# Mutating a nanobody against a ribosomal subunit interface protein

Our target was the ribosomal subunit interface protein from Candidatus Parcubacteria bacterium, possibly just one domain of it.

Target sequence: MKIKFEKKYLNINPEQFMQREAGYAHIHSHHTNKYSFVRRMTRDHYPRFHVYVKSNDEMIEIDLHLDQKQTSYEGNHAHNAEYEGEQVEQEVARLKGLLNEIYKRQK

Starting nanobody, numbered sequentially rather than by an antibody scheme: QVQLVESGGGLVQVGGSLRLSCVVSGSIPNFYWMGWYRQAPGKRREMVADITGGGTTNYAGSVKGRFTISRDNAKKTSYLQMNNVKPEDTGVYYCRLITNLVYWGQGTQVTVSS

In silico complex, binder last:
């Protein structure tokens, strides 16, 4: 599930937002050379929320899914990922709420 | 108190058009997220479209090119323009508002008939 917004209305550092505001841990895959963010739902490694961020000069995109289990294929299509559902919707709503609080502070 | 009132639901022919409205009453900040969700019988509620306070839109793949979300900030209103409707568009359509809290409307029925 995706959260997209224009920087001119809400200018944030998405990496700092994910770590400092949203409580995500920054991770890196050496196989794919990709950076992302995770937040565990329990003391176990899974299930966890998994976020990729994209930004350009105009836009920020936060792409969220839920990892149910570690996949047997690194960097490949993940059959255990959940892109929709109640838990993903609740986490998206939480992140949007945090972004709205940051907007209020920047006024 | 914040309230959401949907309107514009009803019966529409396949290939026809319908416009849904969601009016927010009460005090809300200037930046907020509005969205439209739908639920067909026996299915889970799914996102249809959303729009930011800045006007950035996002659509479900099943409605891209057919539906358009828009907003009127002065009226605190969101619109969902539904064009070229299909039988699979039948369901209850819910407005959702996100400020620092999440608000849902009561829903409006859309029925696509052949």

Nobody measured binding here; every structure and outcome came from a computer prediction.

## p.Gly54Tyr+p.Thr99Ile

The predicted grip of the p.Gly54Tyr+p.Thr99Ile candidate neither tightened nor loosened appreciably. In the binder's CDR2, Gly54 had only grazed the target's Glu6 and Tyr9, whereas tyrosine lay against target Tyr9 and Tyr103. In CDR3, isoleucine stayed as peripheral as threonine had been. Binder Thr56 lost target Met59, perhaps offsetting the new aromatic contacts. The starting design remained the current lead.

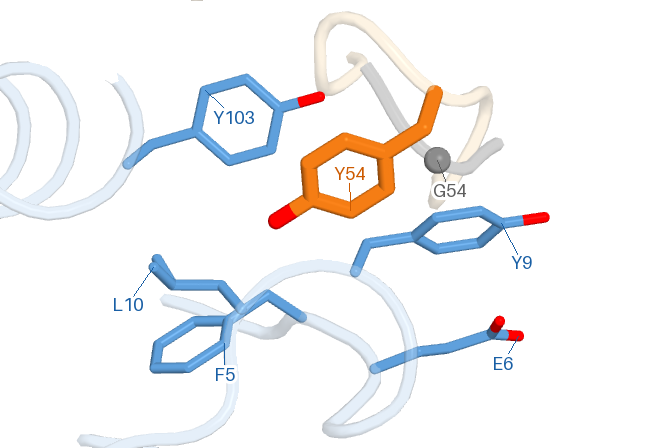
Here is p.Gly54Tyr, old side chain gray and new orange, with target residues including Tyr9 and Tyr103 in blue. Each close-up shows one of several predicted models, with close polar atoms joined by dashes; only those that persist from model to model count as bonds in the text.

## p.Thr56Arg+p.Arg96Asn

In the model, p.Thr56Arg+p.Arg96Asn rendered the binder less sticky toward the target. The binder's Thr56 had rested on target Lys4 and Met59, and its CDR3 Arg96 had sat near target Lys96. Removing one pairing of positive charges may simply have created another, beside target Lys4. With no reliable pose to inspect, we cannot tell. Both mutations were dropped.

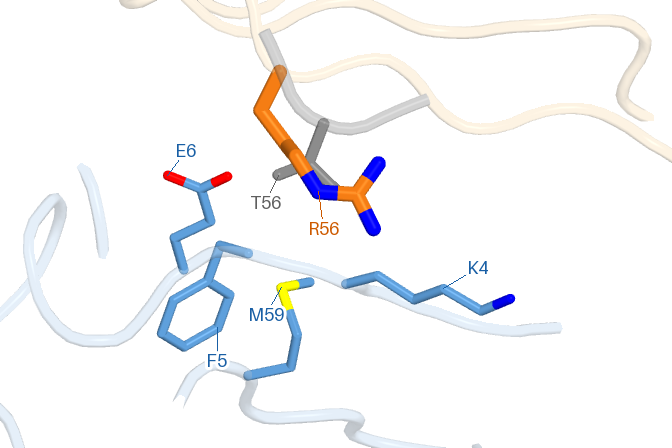
This is p.Thr56Arg near target Lys4, Glu6 and Met59.

## p.Asp50Gln+p.Thr99Ser

The p.Asp50Gln+p.Thr99Ser candidate was predicted to bind far less avidly than the current lead, and was discarded. Its placement was uncertain, but consider what it gave up. Binder Asp50, in CDR2, had formed a salt bridge with Lys96 on the target's helix, which neutral glutamine cannot reproduce. Since binder Thr99 had hardly met the target, the missing charge seemed the likelier cause.

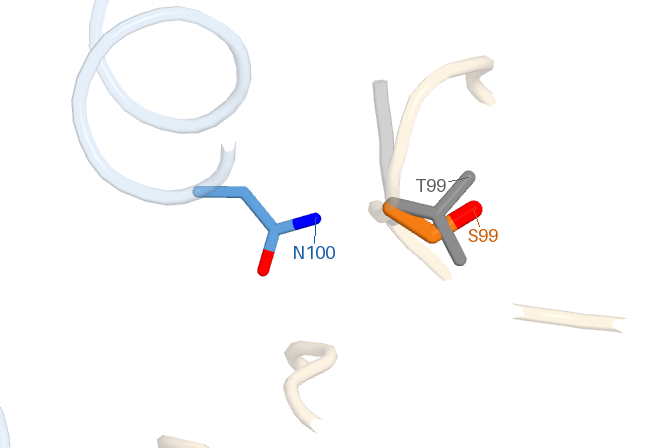
Here p.Thr99Ser is overlaid on the earlier pose, beside target Asn100.

## p.Asn58Asp+p.Thr99Gly

With p.Asn58Asp+p.Thr99Gly, the computed grip tightened greatly, giving us a new lead. Binder Asn58, in CDR2, had leaned on Lys4 of a target strand. Aspartate, similar in shape but negative, kept that contact and added a salt bridge, while binder Gly99 merely brushed the helix.

In CDR1, Asn30 gained target Lys107, and Tyr32 gained target Phe5 and a hydrogen bond to the Glu6 backbone, although a few contacts faded elsewhere. The salt bridge was an appealing explanation, but glycine may have contributed.

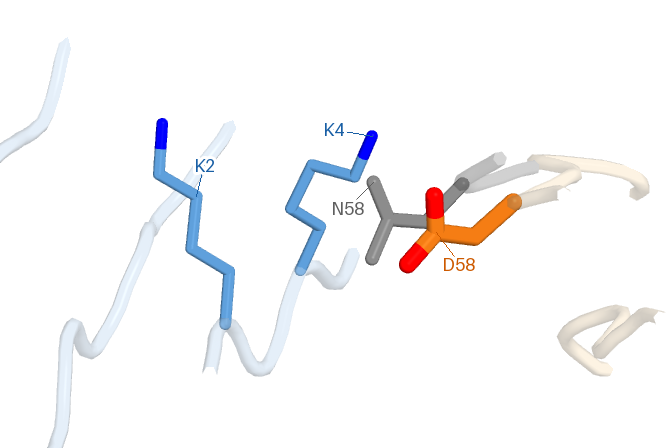
This is p.Asn58Asp with target Lys2 and Lys4.

## p.Thr52Ile+p.Asp58Ser

The p.Thr52Ile+p.Asp58Ser mutations left the modelled binder far less sticky, and neither was kept. Binder Thr52, in CDR2, had hydrogen-bonded to target Glu6; isoleucine, lacking a hydroxyl, only skimmed target Phe5. Serine at binder position 58 gave up the bridge to target Lys4, and the recent CDR1 gains vanished too. Losing polar anchors along the strand probably explained the decline.

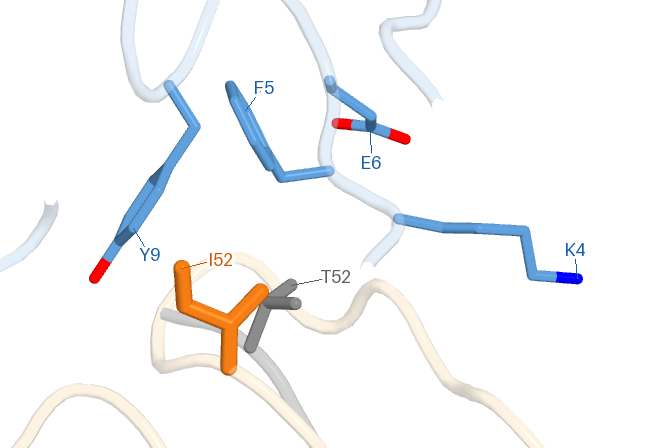
Here is p.Thr52Ile among target Lys4, Phe5, Glu6 and Tyr9.

## p.Gly55Ile+p.Asp58Ser

The p.Gly55Ile+p.Asp58Ser candidate was expected to bind far less avidly than the current lead, which stayed in place. No dependable pose emerged. Binder Gly55 had been just within reach of target Glu6, and a branched side chain might have strained CDR2. Notice, though, that serine again removed the charge facing target Lys4, suggesting that the aspartate mattered.

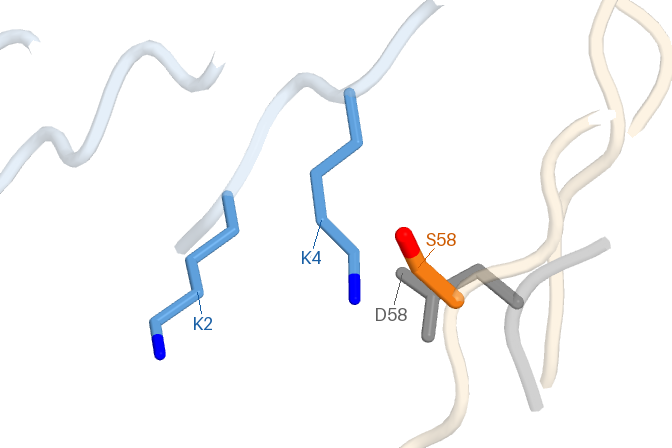
This is p.Asp58Ser with target Lys2 and Lys4.

## p.Asn30Ile+p.Asn100Pro

The predicted grip tightened with p.Asn30Ile+p.Asn100Pro, and this candidate became the current lead. Binder Asn30 had rested on target Lys107. Isoleucine also nestled against target Tyr103 and Lys104, and its backbone hydrogen-bonded to target Asn100, although binder Tyr32 left the strand. A hydrophobic side chain plausibly suited that ring and the lysines' carbon stems. Binder Pro100, like the asparagine before it, only grazed target Glu101, but may have stiffened CDR3.

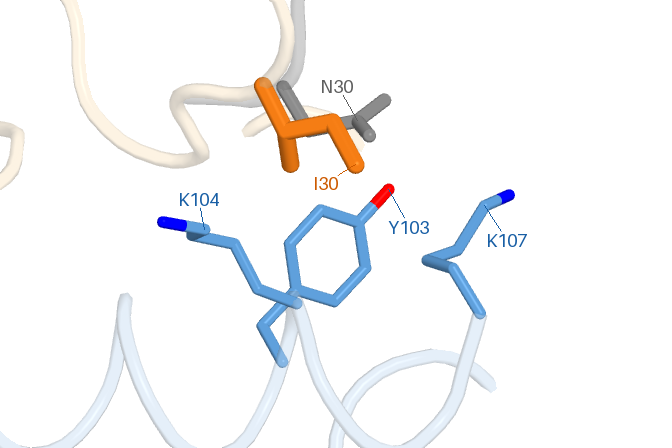
Here is p.Asn30Ile beside target Tyr103, Lys104 and Lys107.

## p.Ile28Thr+p.Ile98Val

In the prediction, p.Ile28Thr+p.Ile98Val made the binder about as sticky as before. Binder position 28, in CDR1, had no lasting target contact with either residue. In CDR3, valine sat on target Ala93 and Lys96 just as isoleucine had, so the extra carbon seemed dispensable. Binder Tyr32 returned to the strand without evident benefit, and the current lead stood.

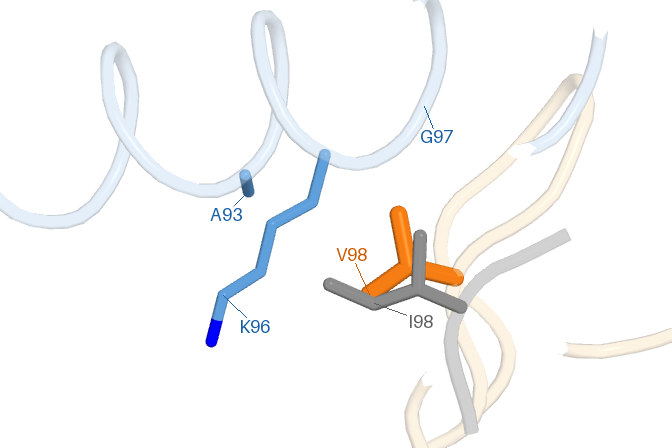
This is p.Ile98Val with target Ala93, Lys96 and Gly97.

## p.Trp33Met+p.Gly99Thr

The p.Trp33Met+p.Gly99Thr candidate was predicted to bind far less avidly than the current lead, and was set aside without a trustworthy pose. Binder Trp33, in CDR1, had spanned the target's strand and helix, touching Ile3, Phe5, Leu10, Lys96 and Leu99. Flexible methionine probably could not replace that broad ring. Restoring threonine at binder position 99, at the interface's edge, may also have cost something.

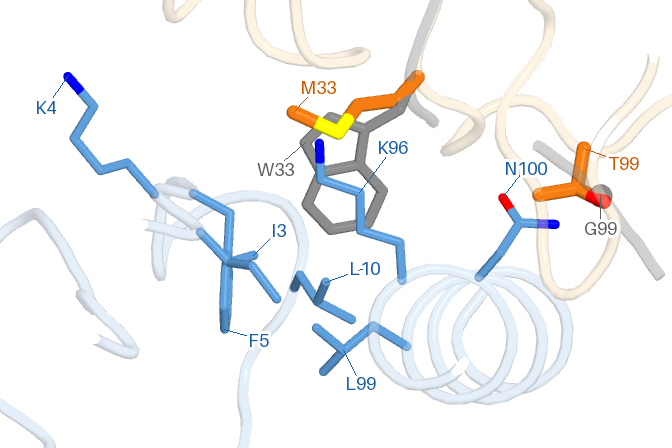
Here p.Trp33Met+p.Gly99Thr is overlaid on the earlier pose, near target Ile3, Phe5, Lys96 and Leu99.

## p.Ile28Val+p.Ile98Gln

The modelled grip of p.Ile28Val+p.Ile98Gln tightened, and both mutations were carried forward. Binder Val28 stayed clear of the target. Binder Gln98 preserved the packing on target Ala93 and Lys96, and its amide allowed something isoleucine could not offer, a hydrogen bond to the Ala93 backbone.

CDR1 also shifted: Ile30 traded target Asn100, Tyr103 and Lys104 for Tyr9, while Phe31 gained target Phe5 and Tyr9. Either the new bond or this aromatic packing could have helped.

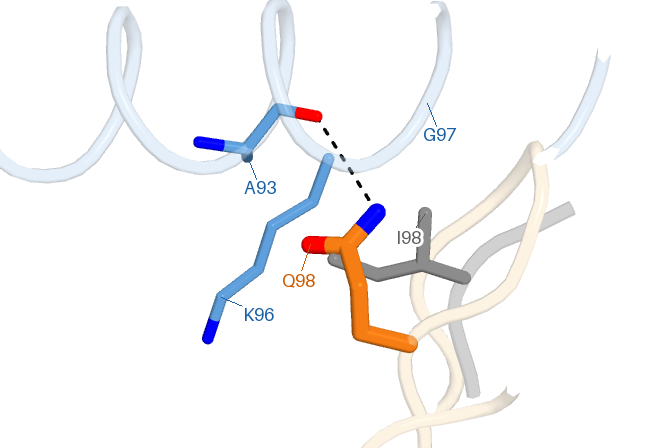
This is p.Ile98Gln with target Ala93, Lys96 and Gly97.

## p.Tyr32Ser+p.Trp33Tyr

Together, p.Tyr32Ser+p.Trp33Tyr rendered the binder far less sticky in the model, with no convincing placement, so the current lead held. Binder Tyr32 had lain against target Asn100, and Trp33 now hydrogen-bonded to the target's Lys4 backbone besides covering its hydrophobic patch. Shrinking both neighbors probably left that surface poorly filled, even with a ring retained at position 33.

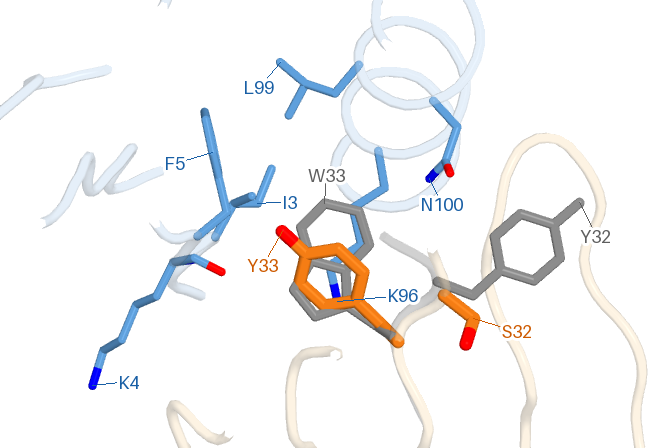
Here p.Tyr32Ser+p.Trp33Tyr is overlaid on the earlier pose, near target Lys4, Phe5, Leu99 and Asn100.

## p.Gly99Asn+p.Pro100Ser

The p.Gly99Asn+p.Pro100Ser candidate was expected to bind far less avidly than the current lead, and was not retained. Binder Asn99 pressed on target Asn100, which glycine had only brushed, but serine lost proline's packing on target Asn100 and Glu101. Binder Ile30 returned to the helix, and Phe31 left target Phe5 and Tyr9. Perhaps the glycine-proline pair had shaped CDR3 in a way that supported CDR1.

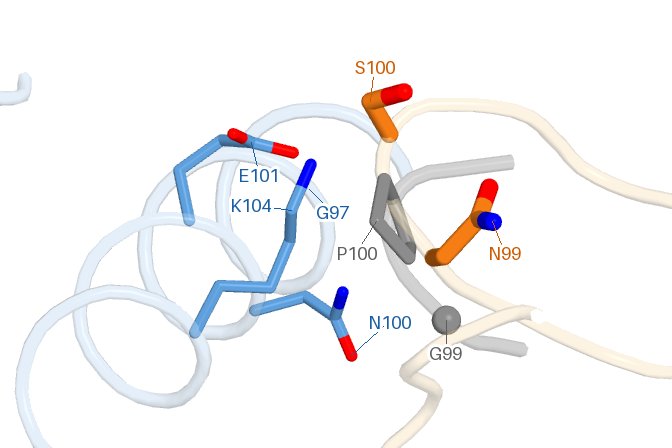
This is p.Gly99Asn+p.Pro100Ser beside target Gly97, Asn100 and Glu101.

## p.Gly99Phe+p.Pro100Thr

With p.Gly99Phe+p.Pro100Thr, the predicted grip loosened sharply, leaving the current lead unchanged. Binder Phe99, for all its size, touched the helix as lightly as glycine. Binder Thr100 exchanged proline's packing for a hydrogen bond to target Glu101, and CDR1 again withdrew from target Phe5 and Tyr9. Seeing the same shift with different side chains suggested that losing glycine, proline or both was what counted.

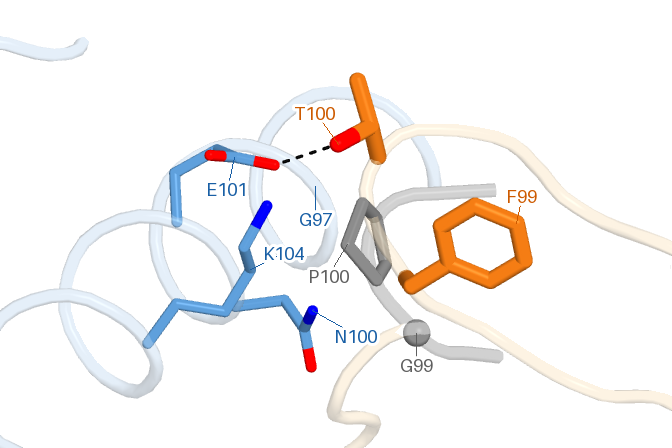
Here is p.Gly99Phe+p.Pro100Thr beside target Gly97, Asn100 and Glu101.

## p.Arg96Leu+p.Gln98Arg

The p.Arg96Leu+p.Gln98Arg mutations made the computed binder far less sticky and were abandoned. The pose was unresolved. Leucine removed a positive charge near target Lys96, but arginine put one back where binder Gln98 had touched that lysine and bonded to target Ala93. Both candidates that replaced binder Arg96 had fared poorly, so it may have had a role that its contacts did not reveal.

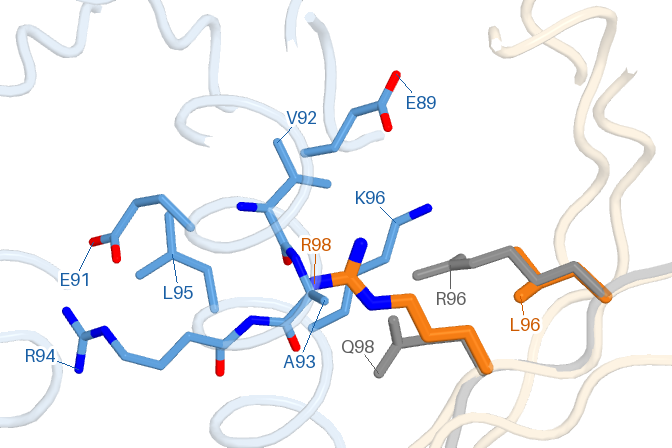
Here p.Arg96Leu+p.Gln98Arg is overlaid on the earlier pose, along target Glu89, Ala93 and Lys96.

## p.Trp33Ala+p.Thr56Glu

The p.Trp33Ala+p.Thr56Glu candidate was predicted to bind far less avidly than the current lead, and also lacked a credible pose. Alanine removed the binder's ring from target Ile3, Phe5, Lys96 and Leu99, presumably leaving a hollow. Binder Thr56 had by now been hydrogen-bonding to target Glu6, which glutamate might instead repel. We kept neither.

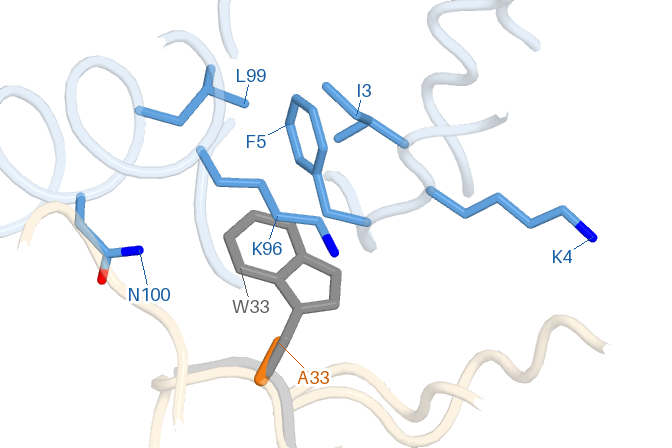
Here p.Trp33Ala is overlaid on the earlier pose, facing target Ile3, Phe5, Lys96 and Leu99.

## p.Gly54Leu+p.Thr56Met

The modelled grip loosened with p.Gly54Leu+p.Thr56Met, so the current lead remained. Binder Leu54 packed on target Glu6 and Tyr9, which glycine had merely skimmed, and Met56 spread over target Lys4, Glu6 and Met59. The binder's Gly99 backbone even gained a hydrogen bond to target Asn100. But threonine's bond to target Glu6 was gone, and surrounding that carboxylate with greasy groups probably outweighed the added contact.

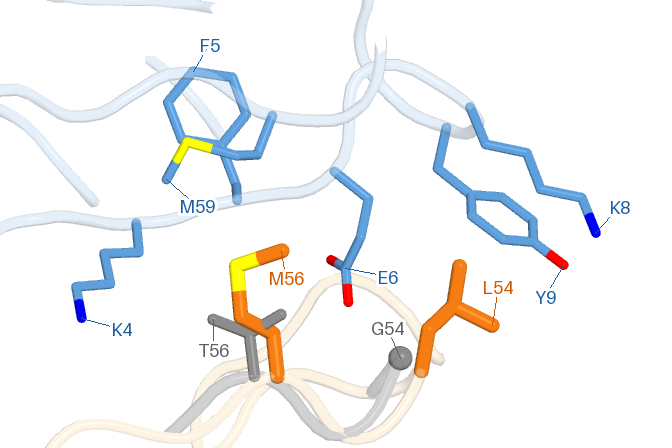
This is p.Gly54Leu+p.Thr56Met around target Lys4, Glu6, Tyr9 and Met59.

## p.Phe31Leu+p.Thr56Ser

In the model, p.Phe31Leu+p.Thr56Ser rendered the binder far less sticky, and the candidate was dropped. At binder position 31, leucine kept target Phe5, Leu10, Asn100 and Tyr103 but missed Tyr9 and Leu99. Binder Ser56 retained the bond to target Glu6 but no longer leaned on Lys4. Binder Thr52 lost its packing on target Glu6, and Asp58 its salt bridge. Two modest trims had apparently unsettled both loops.

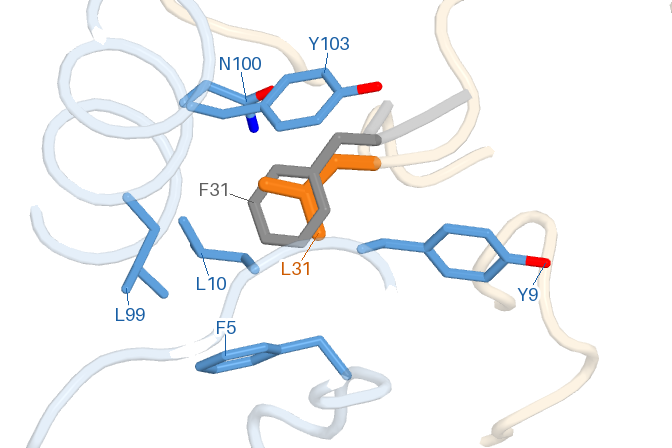
Here is p.Phe31Leu among target Phe5, Tyr9, Leu10, Leu99 and Tyr103.

## What this target wanted

The best design overall carried p.Ile28Val+p.Asn30Ile+p.Asn58Asp+p.Ile98Gln+p.Thr99Gly+p.Asn100Pro. It was predicted to bind far better than the start, with a confidently modelled interface.

Final sequence: QVQLVESGGGLVQVGGSLRLSCVVSGSVPIFYWMGWYRQAPGKRREMVADITGGGTTDYAGSVKGRFTISRDNAKKTSYLQMNNVKPEDTGVYYCRLQGPLVYWGQGTQVTVSS

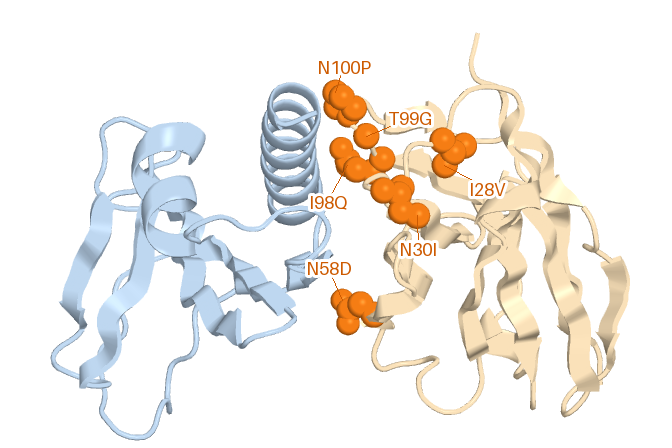
This is the final complex, target pale blue and binder pale orange, with mutated side chains as orange spheres.

So what should you take away? Because mutations came in pairs, each assignment is an inference. The predictions favored large aromatics at binder positions 31 and 33, covering the target's hydrophobic surface around Phe5 and Leu99, flanked by binder Ile30 and Tyr32.

Around that core, they favored polar partners: binder Asp50 for target Lys96, Asp58 for target Lys4, and Thr52 and Thr56 for target Glu6. The framework's Arg44, never varied, bridged to target Glu89. Along the helix, they favored binder Gln98, able to both pack and hydrogen-bond, followed by glycine and proline.

The predictions argued against shrinking the aromatics, neutralizing either aspartate, replacing the hydroxyls beside target Glu6 with hydrophobic groups, or moving arginines next to the target's lysines. Extra bulk alone brought no predicted reward when it came at the expense of those pairings.